Engineer: Which surface does this 84-residue minibinder cover on its target, a tRNA-binding domain-containing protein?

Target: MTDSPLDATIRVAEVREAKAFPEAEKPEMVKLRLDVGDESLQSAAQLGYHHDVDDLVGTQVLCATNLGSVRIAGFESEALTVGVPGDDGNPVLVTPEKSVPPGGTLY

Starting binder: SMDGTTLEMSKPSDIREVLKILKKLEGKGYEAILEEKKNGKWVPYAIVANIPMARWILFRLAQLMELFGEDEPHRVRIRRKKNQ

Folding the sequences together gives this model.
């Protein structure tokens, strides 16, 4: 039993679509469609400071899938795309070092 | 009832107090609306469907404030979820 705020199911996903999200209130938001192996989930995250949307399709990311959704400017973000703070505080994606099957859980 | 309550956060210690309040609301049918102050006005930027997710976002915000300095104030607006 743990009190950790990281009590989350974190899974590998492959990015199938990535698009800018200018309707969002926060700048540099990106919408992703994620293939989590046995399901497709969408996610929004503030990735534009460190990531080019044109480079994201086909890459792998980590996402939390069990925390519910967040509504952002009418968009339902169904998964939390995992990042760490870059040198300016804006998120840098966390990704597997080698390509793996989508859907595997972080252990 | 905490429905309609707003809690302001301008520094990490404020956020830590809000996290304690939100912990008590888990599983009780609340959602959180996250707002930032922009041009002197509170602007909502996310509606977070459950309290554990809101707590995770705010925990991360406190970490960022400690690492990179404090920015514009944030607040959480608590409301009872509507059944659909």
């Amino acid at each position: 039993m743990t009190d950790s705020p990281l009590d989350a199911t974190i899974r590998v996903a492959e990015v199938r679509e990535a698009k800018a999200f200018p309707e969002a209130e926060k700048p540099e938001m990106v919408k992703l469609r994620l293939d989590v192996g046995d399901e497709s989930l969408q996610s929004a995250a503030q990735l534009g400071y460190h990531h080019d949307v044109d480079d994201l399709v086909g890459t792998q990311v980590l996402c939390a899938t069990n925390l519910g959704s967040v509504r952002i400017a009418g968009f339902e973000s169904e998964a939390l795309t995992v990042g760490v703070p870059g040198d300016d505080g804006n998120p840098v994606l966390v990704t597997p070092e080698k390509s793996v099957p989508p859907g595997g859980t972080l252990y | 009832s905490m429905d309609g309550t707003t809690l302001e956060m301008s520094k990490p210690s404020d956020i830590r107090e809000v996290l304690k309040i939100l912990k008590k609301l888990e599983g009780k049918g609340y959602e959180a609306i996250l707002e930032e102050k922009k041009n002197g006005k509170w602007v909502p930027y996310a509606i977070v469907a459950n309290i554990p997710m809101a707590r995770w976002i705010l925990f991360r915000l406190a970490q960022l404030m400690e690492l990179f300095g404090e920015d514009e104030p944030h607040r959480v607006r608590i409301r009872r979820k509507k059944n659909q």

Analyst: Every structure and outcome here is computed, and none is measured. The binder's third strand pairs with the target's backbone at Arg71. Its second helix covers target Pro5, Leu6, Leu67, Val70 and Leu80 and reaches Pro85 to Gly89, while its sheet meets target Glu25 and Lys26. Each design is compared with the parent sequence, the best one so far.

Engineer: Does p.Ala46Glu/p.Trp56Lys/p.Arg60Tyr/p.Leu64Tyr reduce the binder's affinity?

Analyst: Yes, predicted affinity decreases. In the parent sequence, Trp56 rests on target Leu6 and Leu80, and Leu64 on target Pro85. Lysine may suit those leucines poorly, but the new contacts are uncertain.

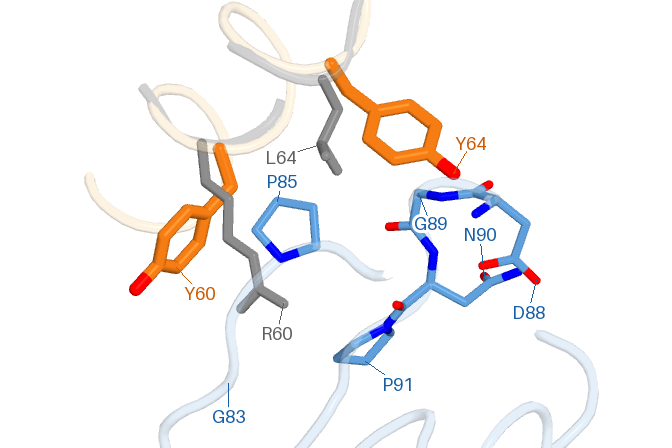
Substitutions p.Leu64Tyr/p.Arg60Tyr overlaid on the parent pose near target Pro85 and Pro91, with old side chains gray, new ones orange and target residues blue. Throughout, dashed lines are the polar contacts of just the one model drawn; the text follows the consensus of the predictions, so the two can differ.

Engineer: Does p.Pro44Tyr/p.Tyr45Thr/p.Asn50Leu/p.Met53Phe weaken the interaction?

Analyst: Yes, it is predicted to weaken. Binder Asn50 hydrogen-bonds to the backbone of target Leu67, which a leucine side chain cannot do. That may contribute, though this design cannot be placed reliably.

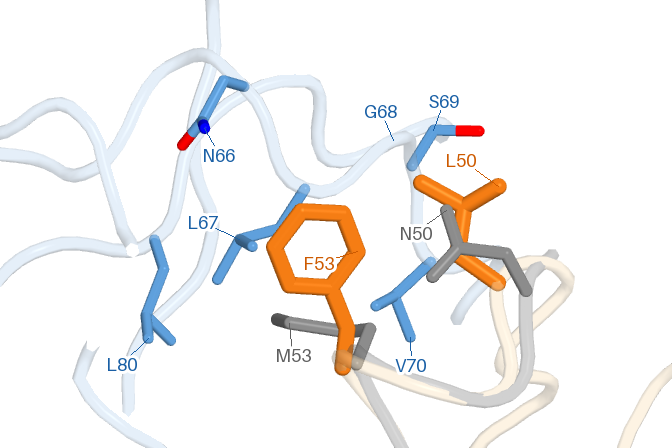
Substitutions p.Met53Phe/p.Asn50Leu overlaid on the parent pose near target Leu67, Val70 and Leu80.

Engineer: I'm thinking about p.Glu36Lys/p.Val43Arg/p.His74Glu. Worth it?

Analyst: Not for binding; little change is expected. Binder Glu36 forms a salt bridge with target Lys26 but also lies near target Glu25, so reversing its charge might trade one attraction for another. The new geometry is unresolved.

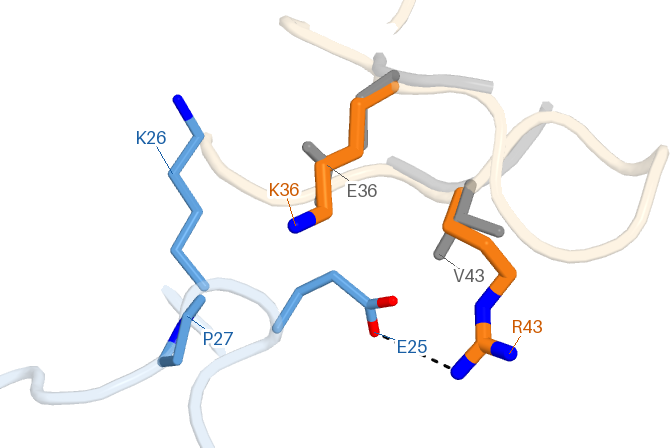
Substitutions p.Val43Arg/p.Glu36Lys beside target Glu25 and Lys26.

Engineer: Explain what p.Tyr45Asn/p.Ala46Phe/p.Val48Ser/p.Phe68Arg does to binding.

Analyst: It impairs predicted binding. Binder Tyr45, Val48 and Phe68 lie against target Lys26, Val70 and Pro85, respectively. More polar replacements could cost packing, but no dependable structure confirms that.

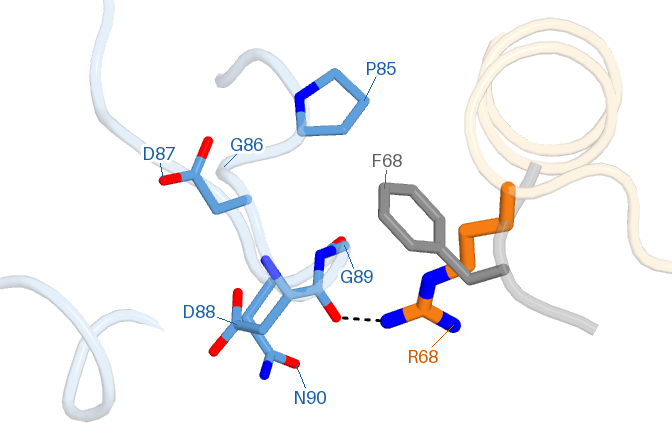
Substitution p.Phe68Arg beside target Pro85 to Asn90.

Engineer: Does p.Ala46Lys/p.Ile47Glu/p.Met53Leu/p.Arg60Ile reduce affinity?

Analyst: Yes, computed affinity drops. In the parent sequence, Ile47 pairs with target Arg71, and Met53 nestles among target Leu67, Val70 and Leu80. With the new arrangement uncertain, no single substitution takes the blame.

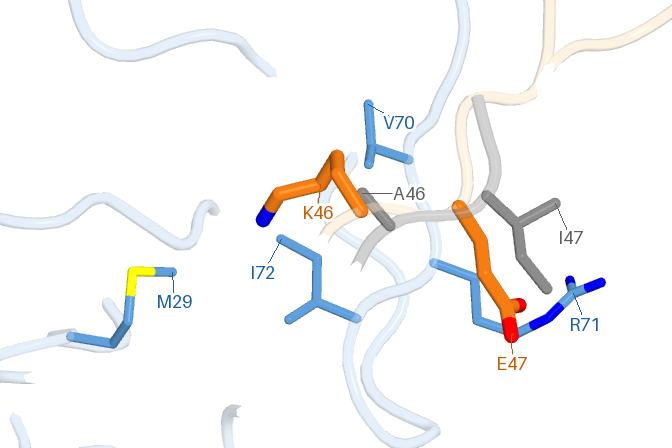
Substitutions p.Ala46Lys/p.Ile47Glu overlaid on the parent pose near target Val70, Arg71 and Ile72.

Engineer: Does p.Arg16Pro/p.Ile47Ser weaken the interaction?

Analyst: No, the modelled interaction is essentially unaffected. Binder Arg16 has no lasting target contact, and binder Ile47 bonds to target Arg71 through its backbone. Serine could keep that bond, though its placement is unclear.

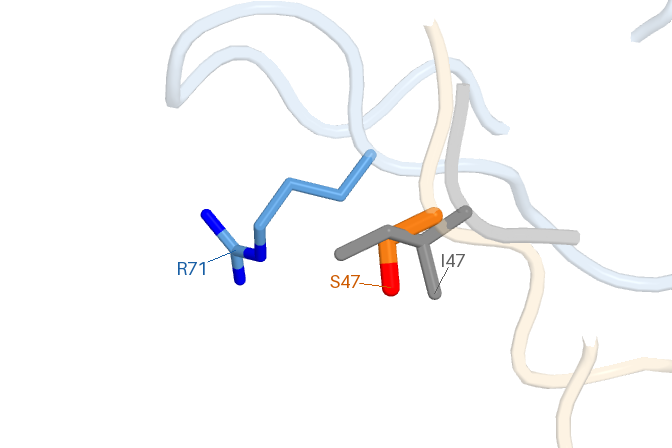
Substitution p.Ile47Ser beside target Arg71.

Engineer: Is p.Ile47Trp/p.Arg60Asn/p.Phe68Lys worth making?

Analyst: Probably not; binding is predicted to fall. Binder Phe68 loses the ring that covers target Pro85 and Asp87 to Gly89, while tryptophan adds bulk near target Arg71. Without a trustworthy pose, the cause stays open.

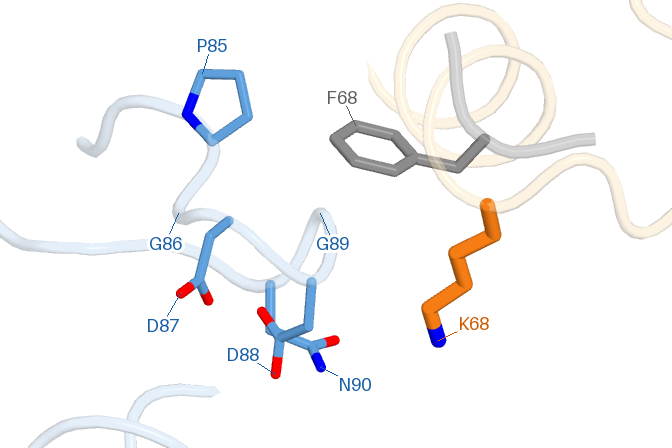
Substitution p.Phe68Lys beside target Pro85 to Asn90.

Engineer: Explain the effect of p.Ile47Tyr/p.Met53Lys.

Analyst: It impairs modelled binding. Binder Met53 sits among hydrophobic target side chains, where burying a charge would plausibly be costly. The new contacts are unknown, however, and the tyrosine may contribute.

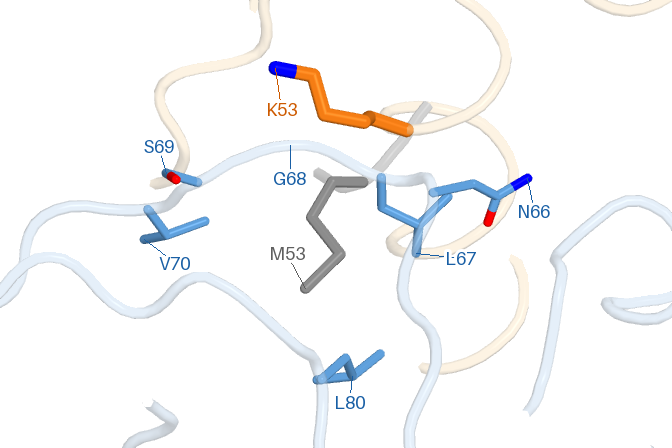
Substitution p.Met53Lys beside target Leu67, Val70 and Leu80.

Engineer: Does p.Met53Leu/p.Arg60Ser lower affinity?

Analyst: Yes, affinity is expected to decrease. Branched leucine may fit that patch less well than flexible methionine, or binder Arg60 may matter more than its glancing contact with target Pro91 suggests. No reliable structure separates these possibilities.

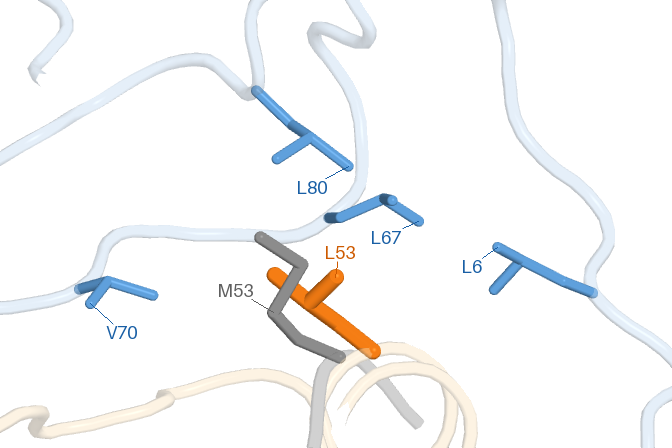
Substitution p.Met53Leu beside target Leu6, Leu67, Val70 and Leu80.

Engineer: Does p.Asn50Thr/p.Trp56Phe weaken the interaction?

Analyst: No, the predicted interaction tightens greatly, and this becomes the parent sequence. Binder Thr50 keeps the hydrogen bond to target Leu67, binder Phe56 still meets target Leu6 and Leu80, and binder Ala49 gains contact with target Ser69. The smaller side chains may let the binder seat better, though neither is tested alone.

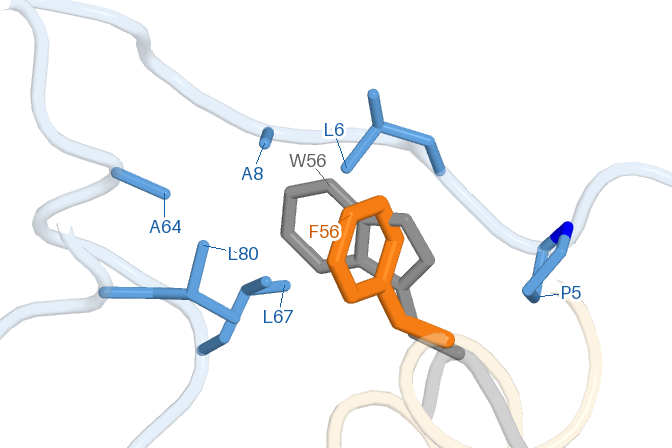
Substitution p.Trp56Phe beside target Leu6, Leu67 and Leu80.

Engineer: I'm considering p.Ile47Glu/p.Leu64Ser/p.Phe68Arg. Worth it?

Analyst: Probably, yes. A gain in binding is predicted, and all three carry forward. Binder Glu47 keeps the backbone bond and lies against target Arg71, a complementary charge. Binder Ser64 trades contact with target Pro85 for a hydrogen bond to the Gly89 backbone, while binder Arg68 only grazes that region. Two of these substitutions also appear in poorer designs, so context seems to matter.

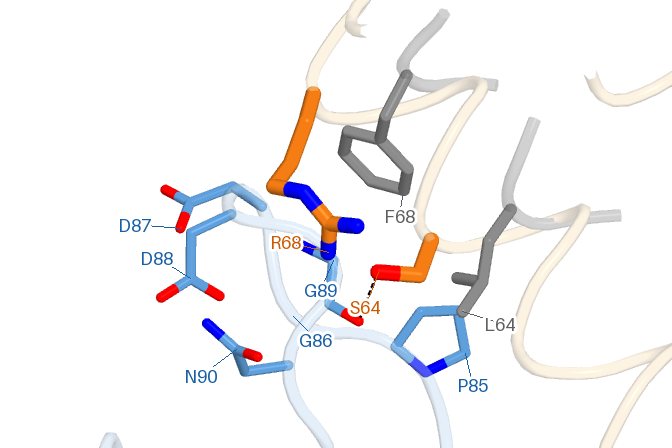
Substitutions p.Phe68Arg/p.Leu64Ser beside target Pro85 to Asn90.

Engineer: Explain what p.Pro44Thr/p.Ala49Phe/p.Phe59Tyr/p.Leu67Val does.

Analyst: It enhances predicted binding, giving a new parent sequence. Binder Phe49 keeps the backbone bond to target Ser69 and extends across Val70 and Arg71. Binder Val67 adds contact with target Asp88, binder Tyr59 loses target Asp3, and binder Thr44 stays peripheral. Broader packing may explain the gain, but the credit is shared.

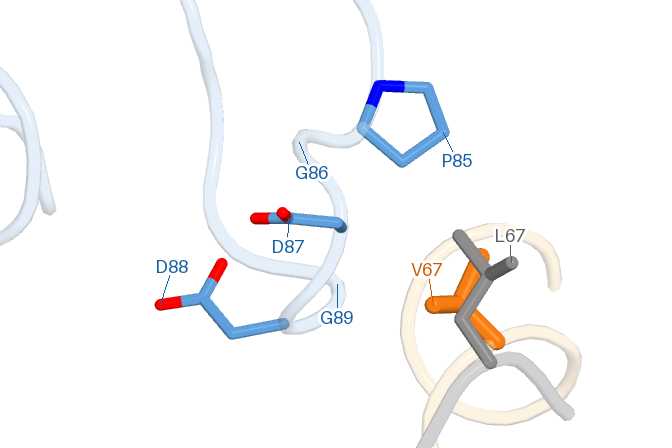
Substitution p.Leu67Val beside target Pro85, Asp88 and Gly89.

Engineer: Does p.Phe49Tyr/p.Arg55Phe reduce affinity?

Analyst: No, computed affinity seems steady, so the parent sequence stays. Binder Tyr49 gains a hydrogen bond to target Arg71 but loses contact with target Val70, perhaps an even trade. Binder position 55 hardly engages either way.

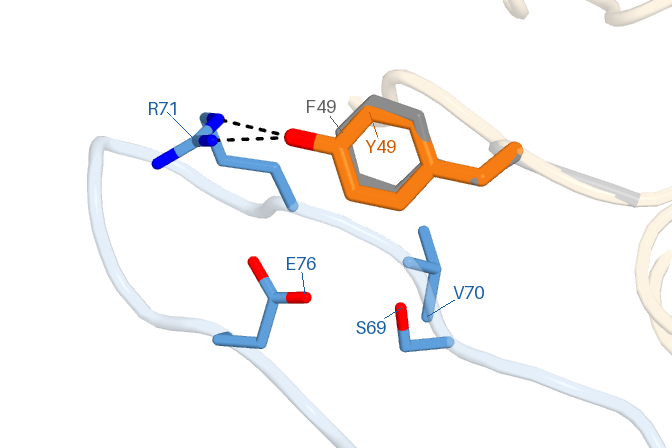
Substitution p.Phe49Tyr beside target Ser69, Val70 and Arg71.

Engineer: Does p.Lys20Tyr/p.Met53Glu weaken the interaction?

Analyst: Yes, the predicted weakening is large. Binder Glu53 hydrogen-bonds to the backbone of target Ser69, but puts a charge against target Leu67 and Leu80, probably at greater cost. Contacts with target Glu25 are also lost. Binder Tyr20 only brushes target Asp3, making it the less likely cause.

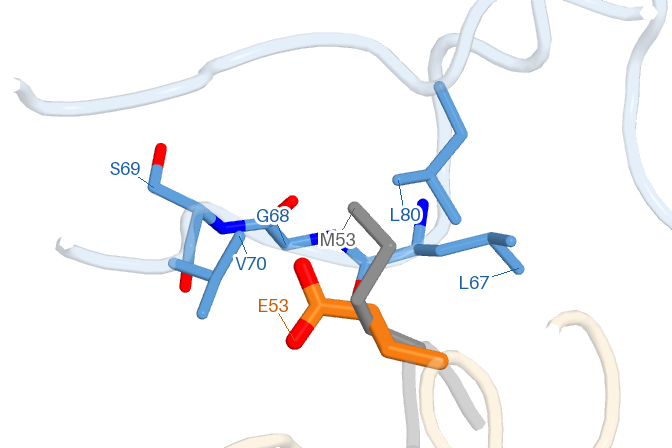
Substitution p.Met53Glu beside target Leu67, Ser69 and Leu80.

Engineer: Would p.Leu19Arg/p.Arg55Val be worthwhile?

Analyst: Not for binding; no real change is expected. Binder position 19 has no steady target contact before or after, and binder Arg55 gives up only a faint touch on target Asp3 and Pro5.

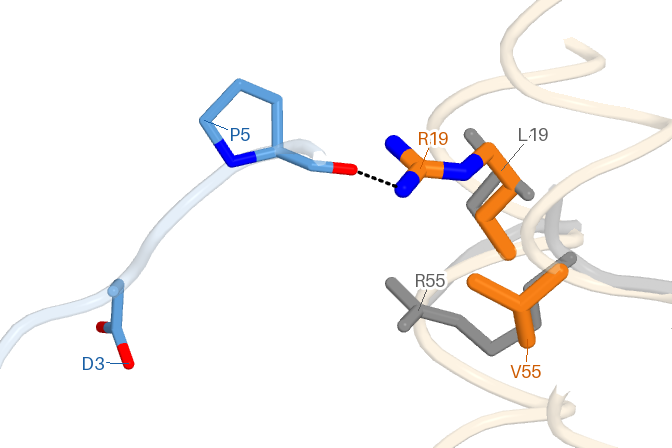
Substitutions p.Arg55Val/p.Leu19Arg with target Asp3 and Pro5.

Engineer: Explain how p.Glu36Trp/p.Glu47Arg/p.Val48His/p.Ser64Tyr affects binding.

Analyst: It severely impairs predicted binding. The two binder glutamates lose their salt bridges to target Lys26 and Arg71, and binder Arg47 now faces a like charge. The hydrogen bond from binder Ser64 to target Gly89 goes, and binder Phe49 lets go of target Ser69 and Arg71. Any of these could contribute.

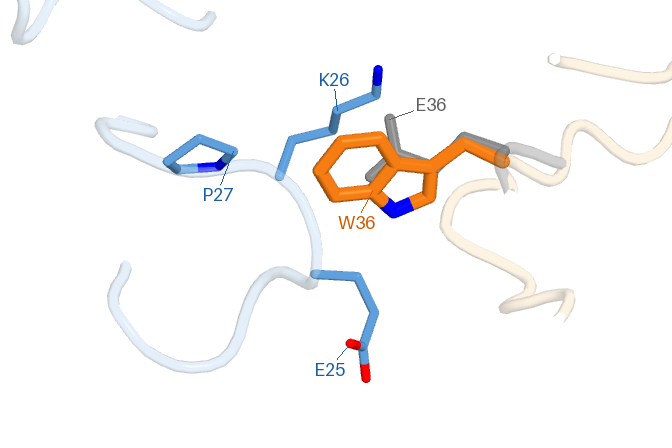
Substitution p.Glu36Trp beside target Glu25, Lys26 and Pro27.

Engineer: Does p.Tyr59Phe/p.Arg68Lys reduce affinity?

Analyst: No, predicted affinity holds about level. Either ring at binder position 59 covers target Ser4 and Pro5, suggesting the hydroxyl is dispensable. Binder Lys68 keeps the positive charge and rests on target Gly89.

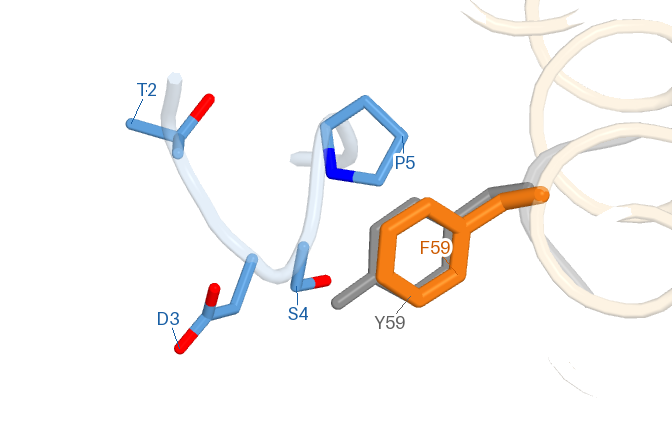
Substitution p.Tyr59Phe beside target Asp3, Ser4 and Pro5.

Engineer: Does p.Val48Gly/p.Phe49Ala/p.Tyr59Phe/p.Glu72Ser loosen the interaction?

Analyst: No, the computed interaction is about the same. Binder positions 48 and 49 lose packing, but binder Thr50 takes over the backbone bond to target Ser69 and adds another hydrogen bond there, which may compensate. Binder Phe59 keeps its contacts, and binder Ser72 has no steady ones.

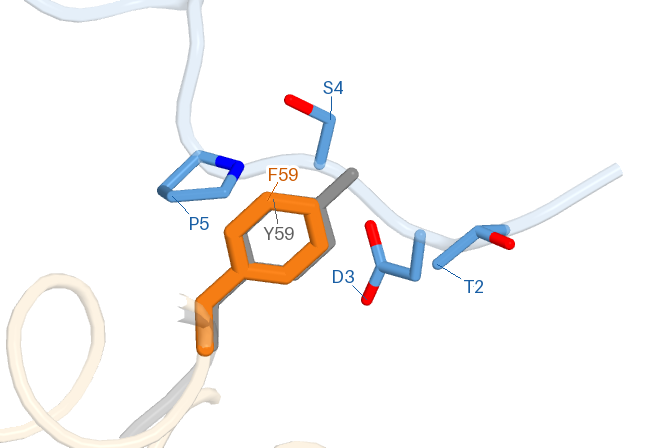
Substitution p.Tyr59Phe with target Thr2 to Pro5.

Engineer: I'm thinking about p.Thr44Glu/p.Phe49Ser/p.His74Ile. Worth it?

Analyst: Probably not; binding is predicted to fall. Binder Ser49 still bonds to target Ser69 but lacks the ring's packing, and binder Ile74 loses histidine's hydrogen bond to target Lys26. Binder Glu44 remains marginal. Since a design with alanine at 49 holds level, losing the ring may not be the whole explanation.

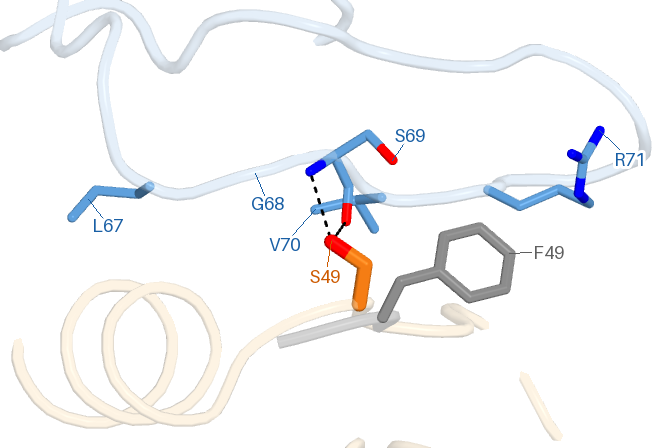
Substitution p.Phe49Ser beside target Ser69, Val70 and Arg71.

Engineer: Which design ranks best overall?

Analyst: The one combining p.Asn50Thr/p.Trp56Phe, p.Ile47Glu/p.Leu64Ser/p.Phe68Arg and p.Pro44Thr/p.Ala49Phe/p.Phe59Tyr/p.Leu67Val. It is predicted to bind far better than the start, with a confidently modelled interface.

Its sequence: SMDGTTLEMSKPSDIREVLKILKKLEGKGYEAILEEKKNGKWVTYAEVFTIPMARFILYRLAQSMEVRGEDEPHRVRIRRKKNQ

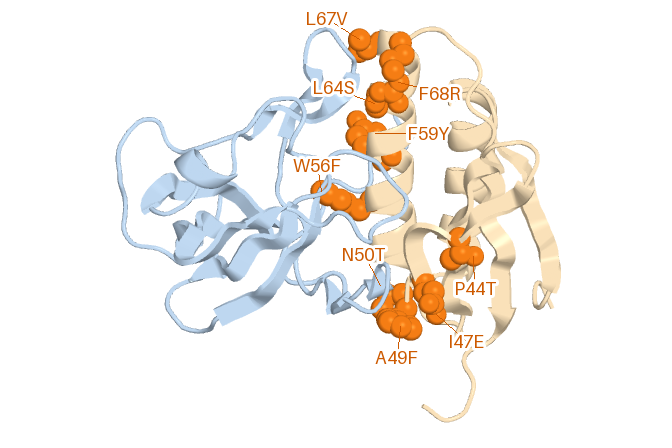
The whole final complex, with the target pale blue, the binder pale orange and side chains that differ from the start as orange spheres.

Engineer: What does this target want from a binder?

Analyst: The predictions favor a hydrophobic centre, with binder Met53, Phe56 and Ile57 covering target Leu6, Leu67, Val70 and Leu80. Beside it, they favor backbone pairing with target Ser69 and Arg71, supported by an acidic side chain at binder 47 and a small hydrogen-bond donor, threonine, at 50. A ring suits binder 49, though it is not always needed.

Around the rim, the favored design matches charges, binder Glu36 to target Lys26 and binder Lys38 to target Glu25, and lays an aromatic residue at binder 59 over target Pro5. Binder Arg60 and Ser64 hydrogen-bond to the target backbone at Thr81 and Gly89, and binder His74 bonds to target Lys26.

The predictions argue against a charge at binder 53, and against removing several salt bridges and hydrogen bonds together. Every design replacing binder Met53 or Arg60 ranks lower, whereas binder 55 appears tolerant. Because the substitutions all come in groups, each preference at a single position remains an inference.